Designing a minibinder against a Propionibacterium transcription regulator

Target, a Propionibacterium transcription regulator (possibly one domain of it): MTRAAPLPAEQRRESIIAAARPLLLAHGDAFTTKQVARAAGVAEGTIFRVFSSKQDLLNAVVADVLDPTPLIKALDEMTPDADLDERVHHIIELLHRSMSDVRAFFAAIHAIPAHGKLFRGSTLSNPKNPDPHHPDACDDAGSASPAHPPVAPDEQMRAKQQQTDLASQAAVERALSPFADQLSVDLATAAGFLRSVTFATIHPFLMNGAPPMTPDQLSALLLHGLKKES

Starting binder, 76 residues: GMEEKVAESIKEFIRIQIAYMKGGDLYDLDNELYDLKVYIEDLMEVADPDNLKILKDLWKQVNKFMTVVFMDIPFG

Folding the sequences together gives this model.
């Protein structure tokens, strides 16, 4: 969150989301708004005054997980590093942790049985529909035509994700800027490269069977090359 | 029979993976993976032990691939 101190209503919303996230991960679709209310220290009716439905709350938790603000803040608030090598390593560590946290959250969400109907077809399903999506819209294997397709703000969500990516890119550029004269390429290219290769190290398909690469290993390869030296 | 339905599920998963590698629409693929997951879960409720083992392994692979597709959505 990069905005000033939130209003009481925003603070309540954020508190409910923060309480809901671990319950979602622990119980999947079996979590209840009563449990969330208890964890957040509010009456259950307050949950529904803030969120129109359990699905609306779940969509807000997803949006919070995808919010780049903590990463951007961490990049902007890095303490001075002694040299470019340390700065690159710390940038990679922050990116890797951020990307790994998002991946772990969705890996956990995707491990929830679909019979719970927590997320139908997409995590970006219509947040205003309080009724869970029906599995009967998916009568045939692998070729789904939902009886009620999600009326999600897909274009709005895509635009927000693009803005998020641009903001994250800019933050990495700022983090590299004290060392710009030591880079072989411009800031935008260097930042884009670091983001792309770090993402590749946590992408399950690209690592298919290979050991996961740690931030230390990635840093070393980028800075000292692939060939072994004495 | 159940073996035929398991084979059809595997073929559908392979089709989705190929479509992903060919640059298919990530939102469509996400929906197709969810629908396949539902179908596999329905089969798991009634499968004999040998087919159930195969379906559980397939189910886990589908779940993992859902995360692969989802992580790409913000860039698609």
């Amino acid at each position: 969150m990069t905005r000033a101190a939130p209003l009481p209503a925003e603070q309540r919303r954020e508190s409910i989301i923060a309480a809901a996230r671990p319950l979602l991960l622990a119980h999947g679709d079996a979590f209840t708004t009563k449990q969330v209310a208890r964890a957040a220290g509010v009456a259950e009716g307050t949950i529904f005054r803030v969120f129109s439905s359990k699905q609306d709350l779940l969509n807000a938790v997803v949006a919070d997980v995808l919010d780049p603000t903590p990463l951007i803040k961490a990049l902007d608030e890095m303490t001075p590093d002694a040299d470019l090598d340390e700065r690159v390593h710390h940038i990679i560590e922050l990116l890797h942790r951020s990307m790994s946290d998002v991946r772990a959250f969705f890996a956990a969400i995707h491990a929830i049985p679909a019979h719970g109907k927590l997320f139908r077809g997409s995590t970006l399903s219509n947040p205003k529909n309080p009724d869970p999506h029906h599995p009967d819209a998916c009568d045939d294997a692998g070729s789904a035509s939902p009886a009620h397709p999600p009326v999600a703000p897909d274009e709005q969500m895509r635009a927000k994700q693009q803005q998020t990516d641009l903001a994250s890119q800019a933050a990495v550029e700022r983090a590299l800027s004290p060392f710009a004269d030591q880079l072989s390429v411009d800031l935008a290219t260097a930042a884009g490269f670091l983001r792309s290769v770090t993402f590749a190290t946590i992408h399950p398909f690209l690592m298919n069977g290979a050991p996961p690469m740690t931030p230390d290993q990635l840093s070393a390869l980028l800075l000292h090359g692939l060939k072994k030296e004495s | 029979g159940m073996e035929e339905k398991v084979a059809e599920s595997i073929k559908e998963f392979i089709r989705i993976q190929i479509a992903y590698m060919k640059g298919g629409d990530l939102y469509d693929l996400d929906n197709e993976l969810y629908d396949l997951k539902v179908y596999i879960e329905d089969l798991m409720e009634v499968a004999d032990p040998d087919n159930l083992k195969i379906l559980k392994d397939l189910w886990k692979q589908v779940n993992k691939f859902m995360t692969v597709v989802f992580m790409d959505i913000p860039f698609g």

The binder meets the site mainly through its second and third helices. Helix 2 lies along a target loop that includes Pro113, Ala114 and His115. Helix 3 crosses the target helix bearing Val102, Phe106 and His110, and reaches target Phe199 and Phe205. All structures and effects described here come from computation, not from experiment. Each mutant is compared with the template, meaning the best design so far.

1. W59F decreases predicted affinity. Binder Trp59, on helix 3, rests against target Ala111 and Pro113, whereas phenylalanine only grazes Pro113, and the pose shifts. The smaller ring probably cannot span this patch. Contacts gained elsewhere do not compensate, so Trp59 stays.

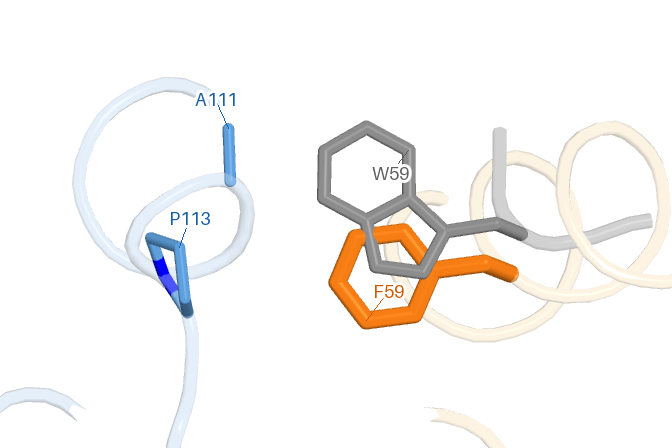
W59F beside target Ala111 and Pro113, with the old side chain gray, the new one orange and target residues blue. Throughout, dashed lines are the polar contacts of just the one model drawn; the text goes by what most predictions agree on, which may be fewer bonds.

2. Y27W+N63G is predicted to be deleterious. On helix 2, the ring at position 27 moves from target Leu124 and Arg158 to Met157 and Gln161. On helix 3, glycine gives up the hydrogen bond from Asn63 to the backbone of target His110, along with most of the packing there. Glycine also tends to destabilize helices, but either mutation could be responsible, and neither is kept.

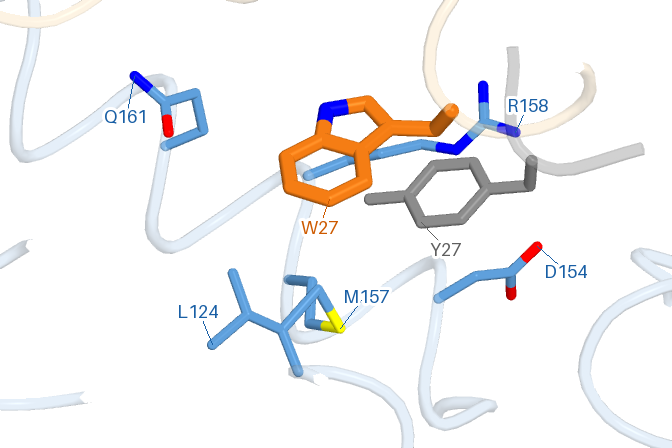
Y27W with target Leu124, Asp154, Met157, Arg158 and Gln161.

3. E12L leaves predicted affinity about the same. Position 12 lies on binder helix 1, and neither glutamate nor leucine touches the target consistently. A hydrophobic side chain presumably gains little without a surface to bury against. The template retains Glu12.

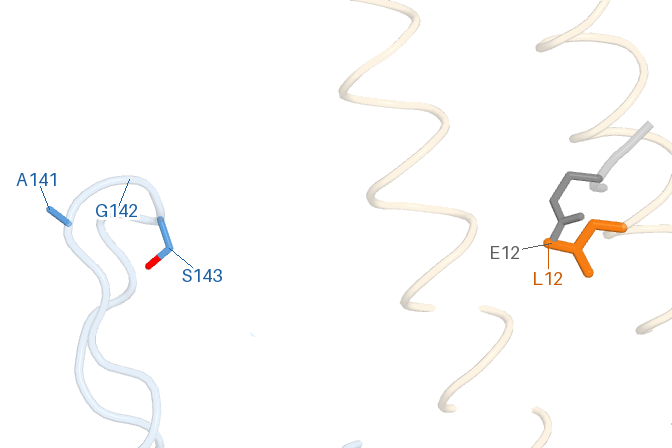
E12L with target Ala141, Gly142 and Ser143.

4. E12I is predicted to be neutral. Isoleucine also finds no lasting partner. A salt bridge appears elsewhere, between binder Asp25 and target Arg158, without improving the result, and the template is unchanged.

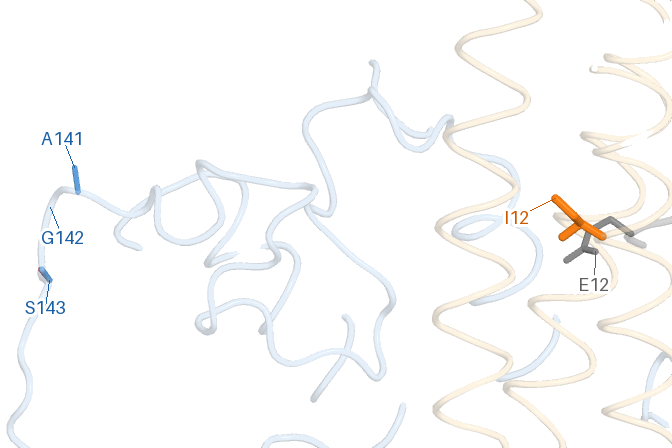
E12I with target Ala141, Gly142 and Ser143.

5. With M66S, predicted affinity decreases sharply. Binder Met66, on helix 3, packs against target His110, and short, polar serine is unlikely to offer the same nonpolar cover. The mutant cannot be placed reliably on the target, however, so its contacts are unknown and this explanation is tentative. Met66 stays.

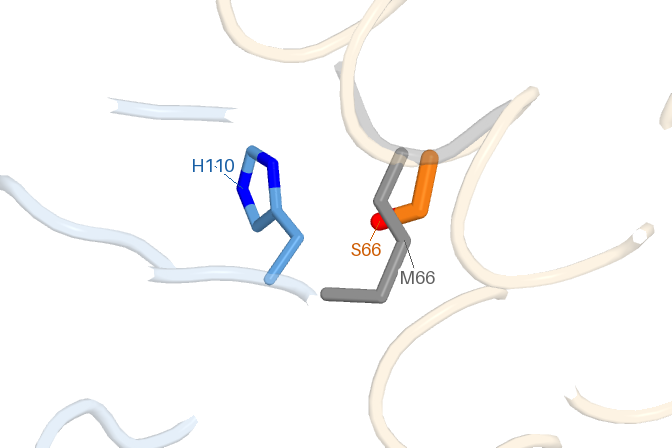
M66S beside target His110, with the mutant laid onto the template's pose.

6. Y27L+Y34T has little effect on predicted affinity. Binder Leu27 preserves the contacts with target Leu124 and Arg158 and adds Asp154. Further along helix 2, Tyr34 covers target Ala114, Arg120 and Gly121, while threonine reaches only Gly121. The pose shifts, with new contacts to target His203 and Phe205, so gains and losses may cancel. Neither mutation is adopted.

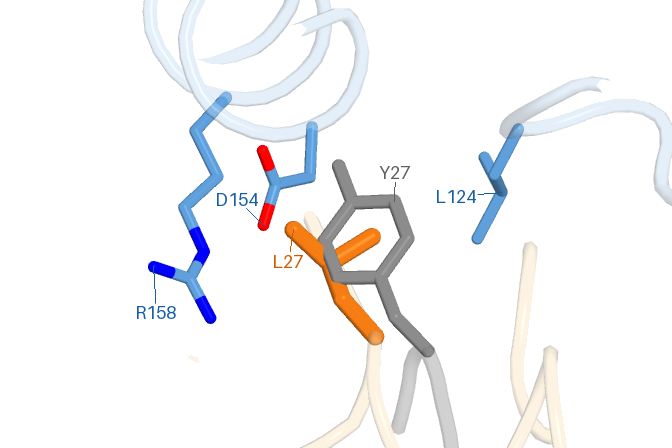
Y27L with target Leu124, Asp154 and Arg158.

7. F70M increases predicted affinity. Binder Phe70, on helix 3, touches target Leu66, Phe106, His110 and Thr123; methionine keeps only Phe106 and His110, so the local contacts do not explain the gain. The flexible chain may let the helix settle better: the pose shifts, and binder Tyr34 gains a hydrogen bond to the backbone of target Phe119. Binder Tyr20 and Asp25 also gain contacts, though they did so in W59F too. This mutant becomes the template.

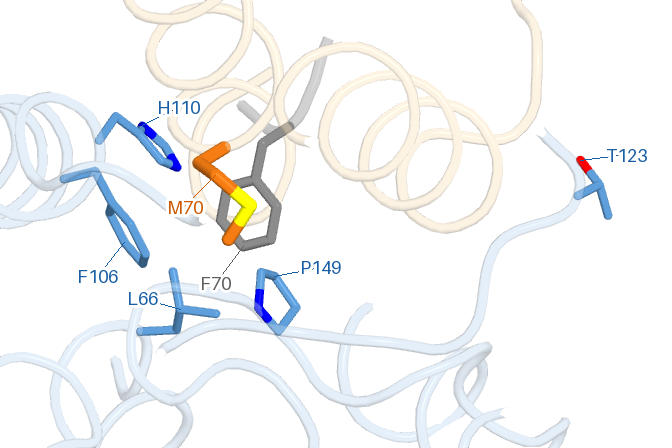
F70M among target Leu66, Phe106, His110, Thr123 and Pro149.

8. P74L+F75Y is predicted to be strongly beneficial. Near the end of helix 3, Pro74 touches only target Leu66. Leucine keeps that contact, adds Phe106 and forms a backbone hydrogen bond to Gln161. Binder Tyr75 packs against target Met99, Val102 and Phe199, just as Phe75 does in the template. As the pose shifts, binder Ile73 loses its bond to Gln161, and Met70 leaves target His110. Leucine plausibly fills the hydrophobic surface better and suits a helix better than proline, but the two contributions are not separated. Both mutations enter the template.

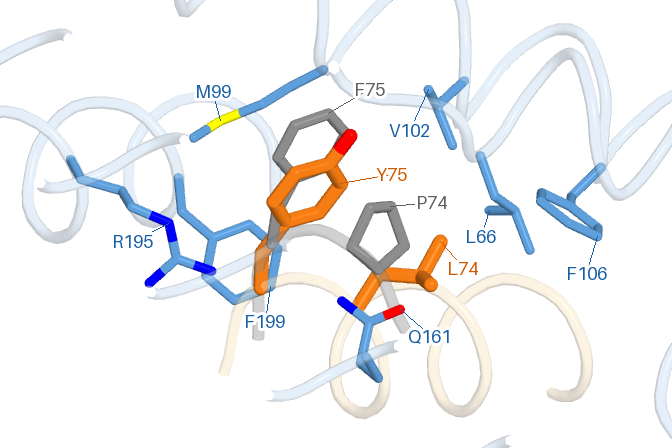
P74L+F75Y with target Leu66, Met99, Val102, Phe106, Gln161, Arg195 and Phe199.

9. Predicted affinity increases with D30K. In the current template, Asp30 on helix 2 has no regular partner, whereas lysine forms a salt bridge with target Asp154. Binder Tyr27 and Asn31 also engage Asp154, and Tyr34 gains target Leu124. A long, positive side chain probably draws the helix toward this acidic residue. Lys30 is carried forward.

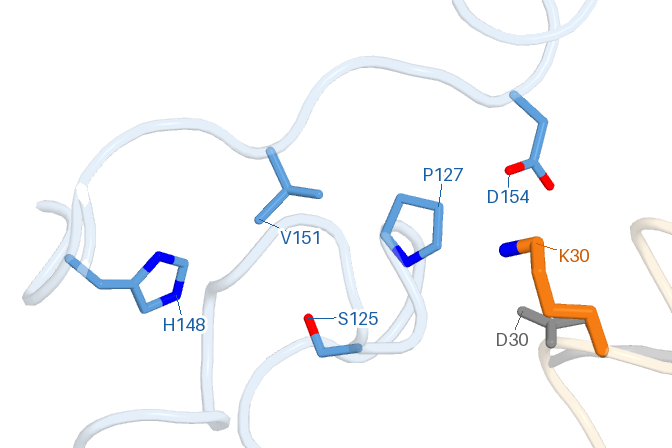
D30K with target Ser125, Pro127, His148, Val151 and Asp154.

10. M71Y+I73Y causes a large decrease in predicted affinity. Binder Met71 lies against target Val102, Arg103 and Phe199. Tyrosine keeps these, adds Met99 and His203, and hydrogen-bonds to the Met99 backbone. At position 73, a glancing contact with target Gln161 gives way to packing on Arg158, while binder Asp25 and Tyr27 lose Arg158 and Asn31 loses its bond to target Asp154. The bulky rings may disrupt existing interactions, though neither can be blamed alone. Both are discarded.

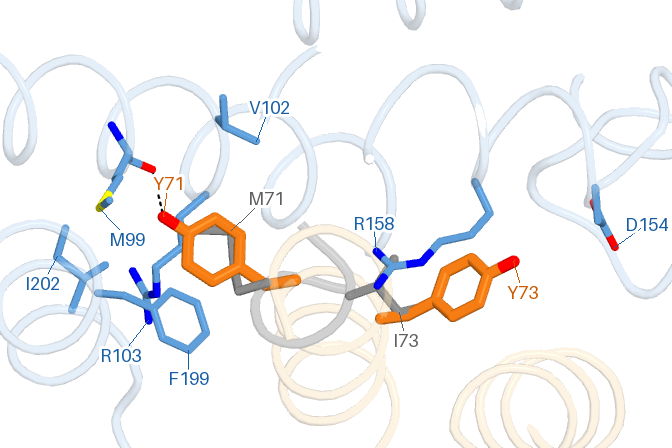
M71Y+I73Y with target Met99, Val102, Arg103, Asp154, Arg158, Phe199 and Ile202.

11. K30L+G76D is predicted to be deleterious. Binder Leu30 touches target Pro153 but cannot form the salt bridge to Asp154, which Tyr27 and Asn31 also lose. The binder's last residue only brushes target Phe199, whether glycine or aspartate. The lost charge pair is the likelier cause, consistent with D30K, although an effect of Asp76 is not excluded. The template stands.

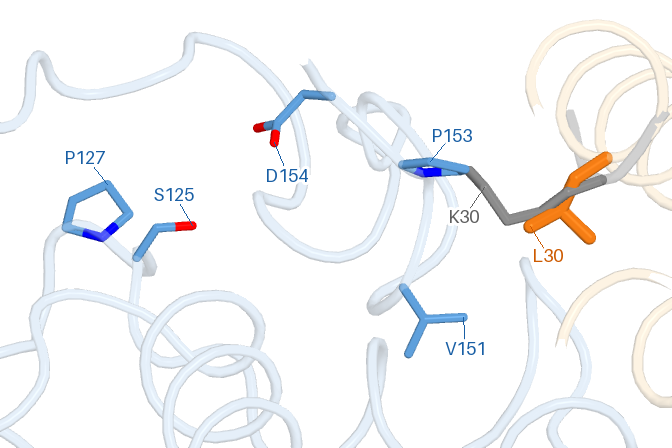
K30L with target Ser125, Pro127, Val151, Pro153 and Asp154.

12. For L74K, predicted affinity decreases greatly. Binder Leu74 contacts target Leu66, Phe106 and Gln161, but lysine holds on to nothing. The pose changes, and binder Tyr34 loses target Ala114 and Leu124. Burying a charge against leucine and phenylalanine is costly, which probably explains the displacement. Leu74 is retained.

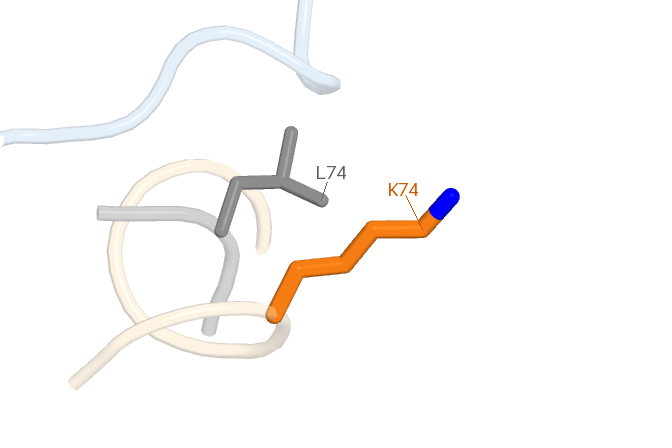
L74K, with the template binder laid onto the mutant's pose and no target residue close enough to be drawn.

13. D28H makes no appreciable difference to predicted affinity. Binder Asp28, on helix 2, forms a salt bridge with target Lys128, and histidine makes no persistent contact. This pair seems dispensable, perhaps because water competes for both charges. Asp28 remains.

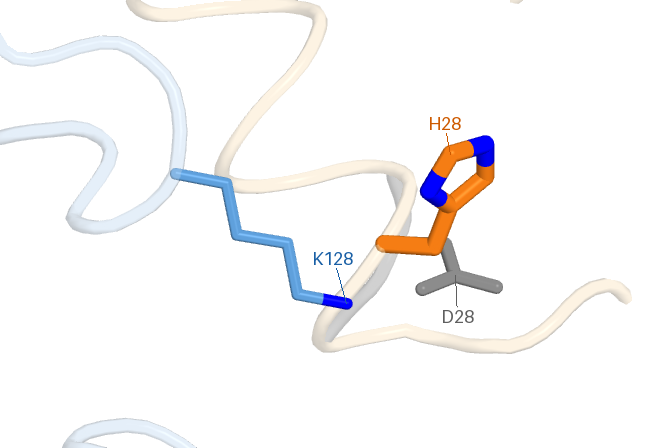
D28H near target Lys128.

14. Predicted affinity decreases with E41S. Binder Glu41, on helix 2, lies along target Pro113, Ala114 and His115 and hydrogen-bonds to the backbone of the last two. Serine merely touches His115, and binder Tyr34, Lys37 and Asp42 also lose contacts with this loop. Glutamate's reach and carboxylate appear to hold the loop against the helix, so Glu41 stays.

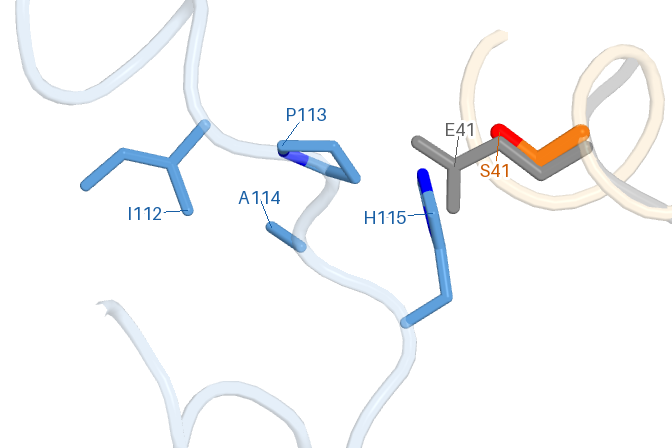
E41S beside target Ile112, Pro113, Ala114 and His115.

15. N63L+Y75F is predicted to be deleterious. Binder Leu63 packs against target His110 and Ala111 but lacks asparagine's hydrogen bond to the His110 backbone. Phe75 keeps the same partners as Tyr75, while binder Asn31 and Tyr34 lose contacts. Both mutants that replace Asn63 lose its bond and fare worse, suggesting that it matters, but each carries a second mutation. Neither change is kept.

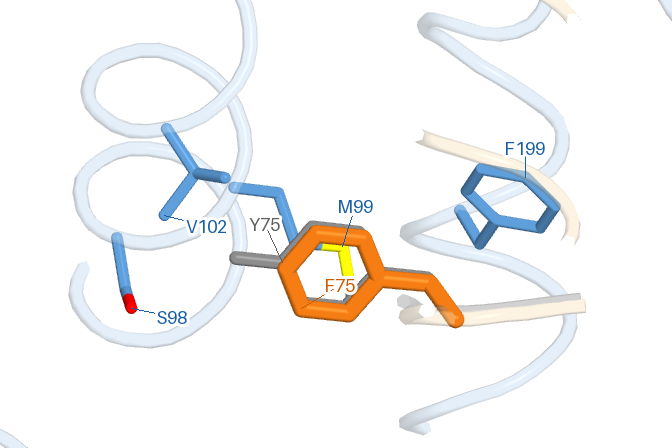
Y75F with target Ser98, Met99, Val102 and Phe199.

The best design overall carries D30K+F70M+P74L+F75Y. Its modelled interface is confident, and its predicted affinity is far higher than at the start.

Final binder: GMEEKVAESIKEFIRIQIAYMKGGDLYDLKNELYDLKVYIEDLMEVADPDNLKILKDLWKQVNKFMTVVMMDILYG

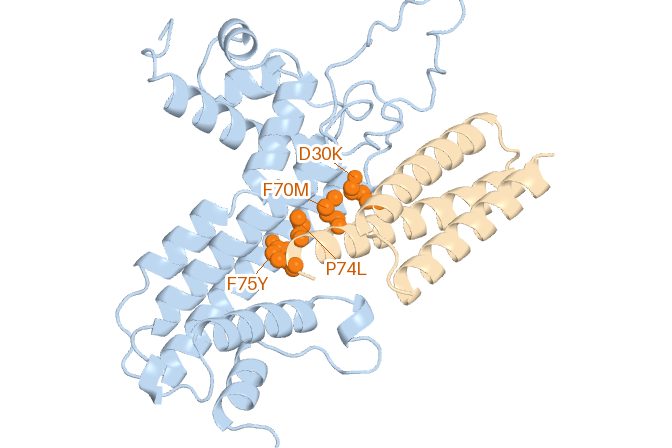
The final complex, with the target pale blue, the binder pale orange and side chains that differ from the start as orange spheres.

Against this target, the predictions favor a hydrophobic face on binder helix 3. It places leucine at 74 against target Leu66 and Phe106, methionine rather than phenylalanine at 70, and Met71 with an aromatic residue at 75 against target Val102 and Phe199. Binder Trp59 covers target Ala111 and Pro113, and Met66 covers target His110.

The favored polar side chains are those that reach a definite partner: binder Lys30 for target Asp154, Glu41 for the backbone of target Ala114 and His115, and probably Asn63 for the His110 backbone. Binder positions 12 and 28 tolerate the substitutions tried. The predictions argue against lysine at 74, smaller residues at 41, 59 or 66, an acid at 30, and tyrosines at 71 and 73 together, even though those rings add local contacts.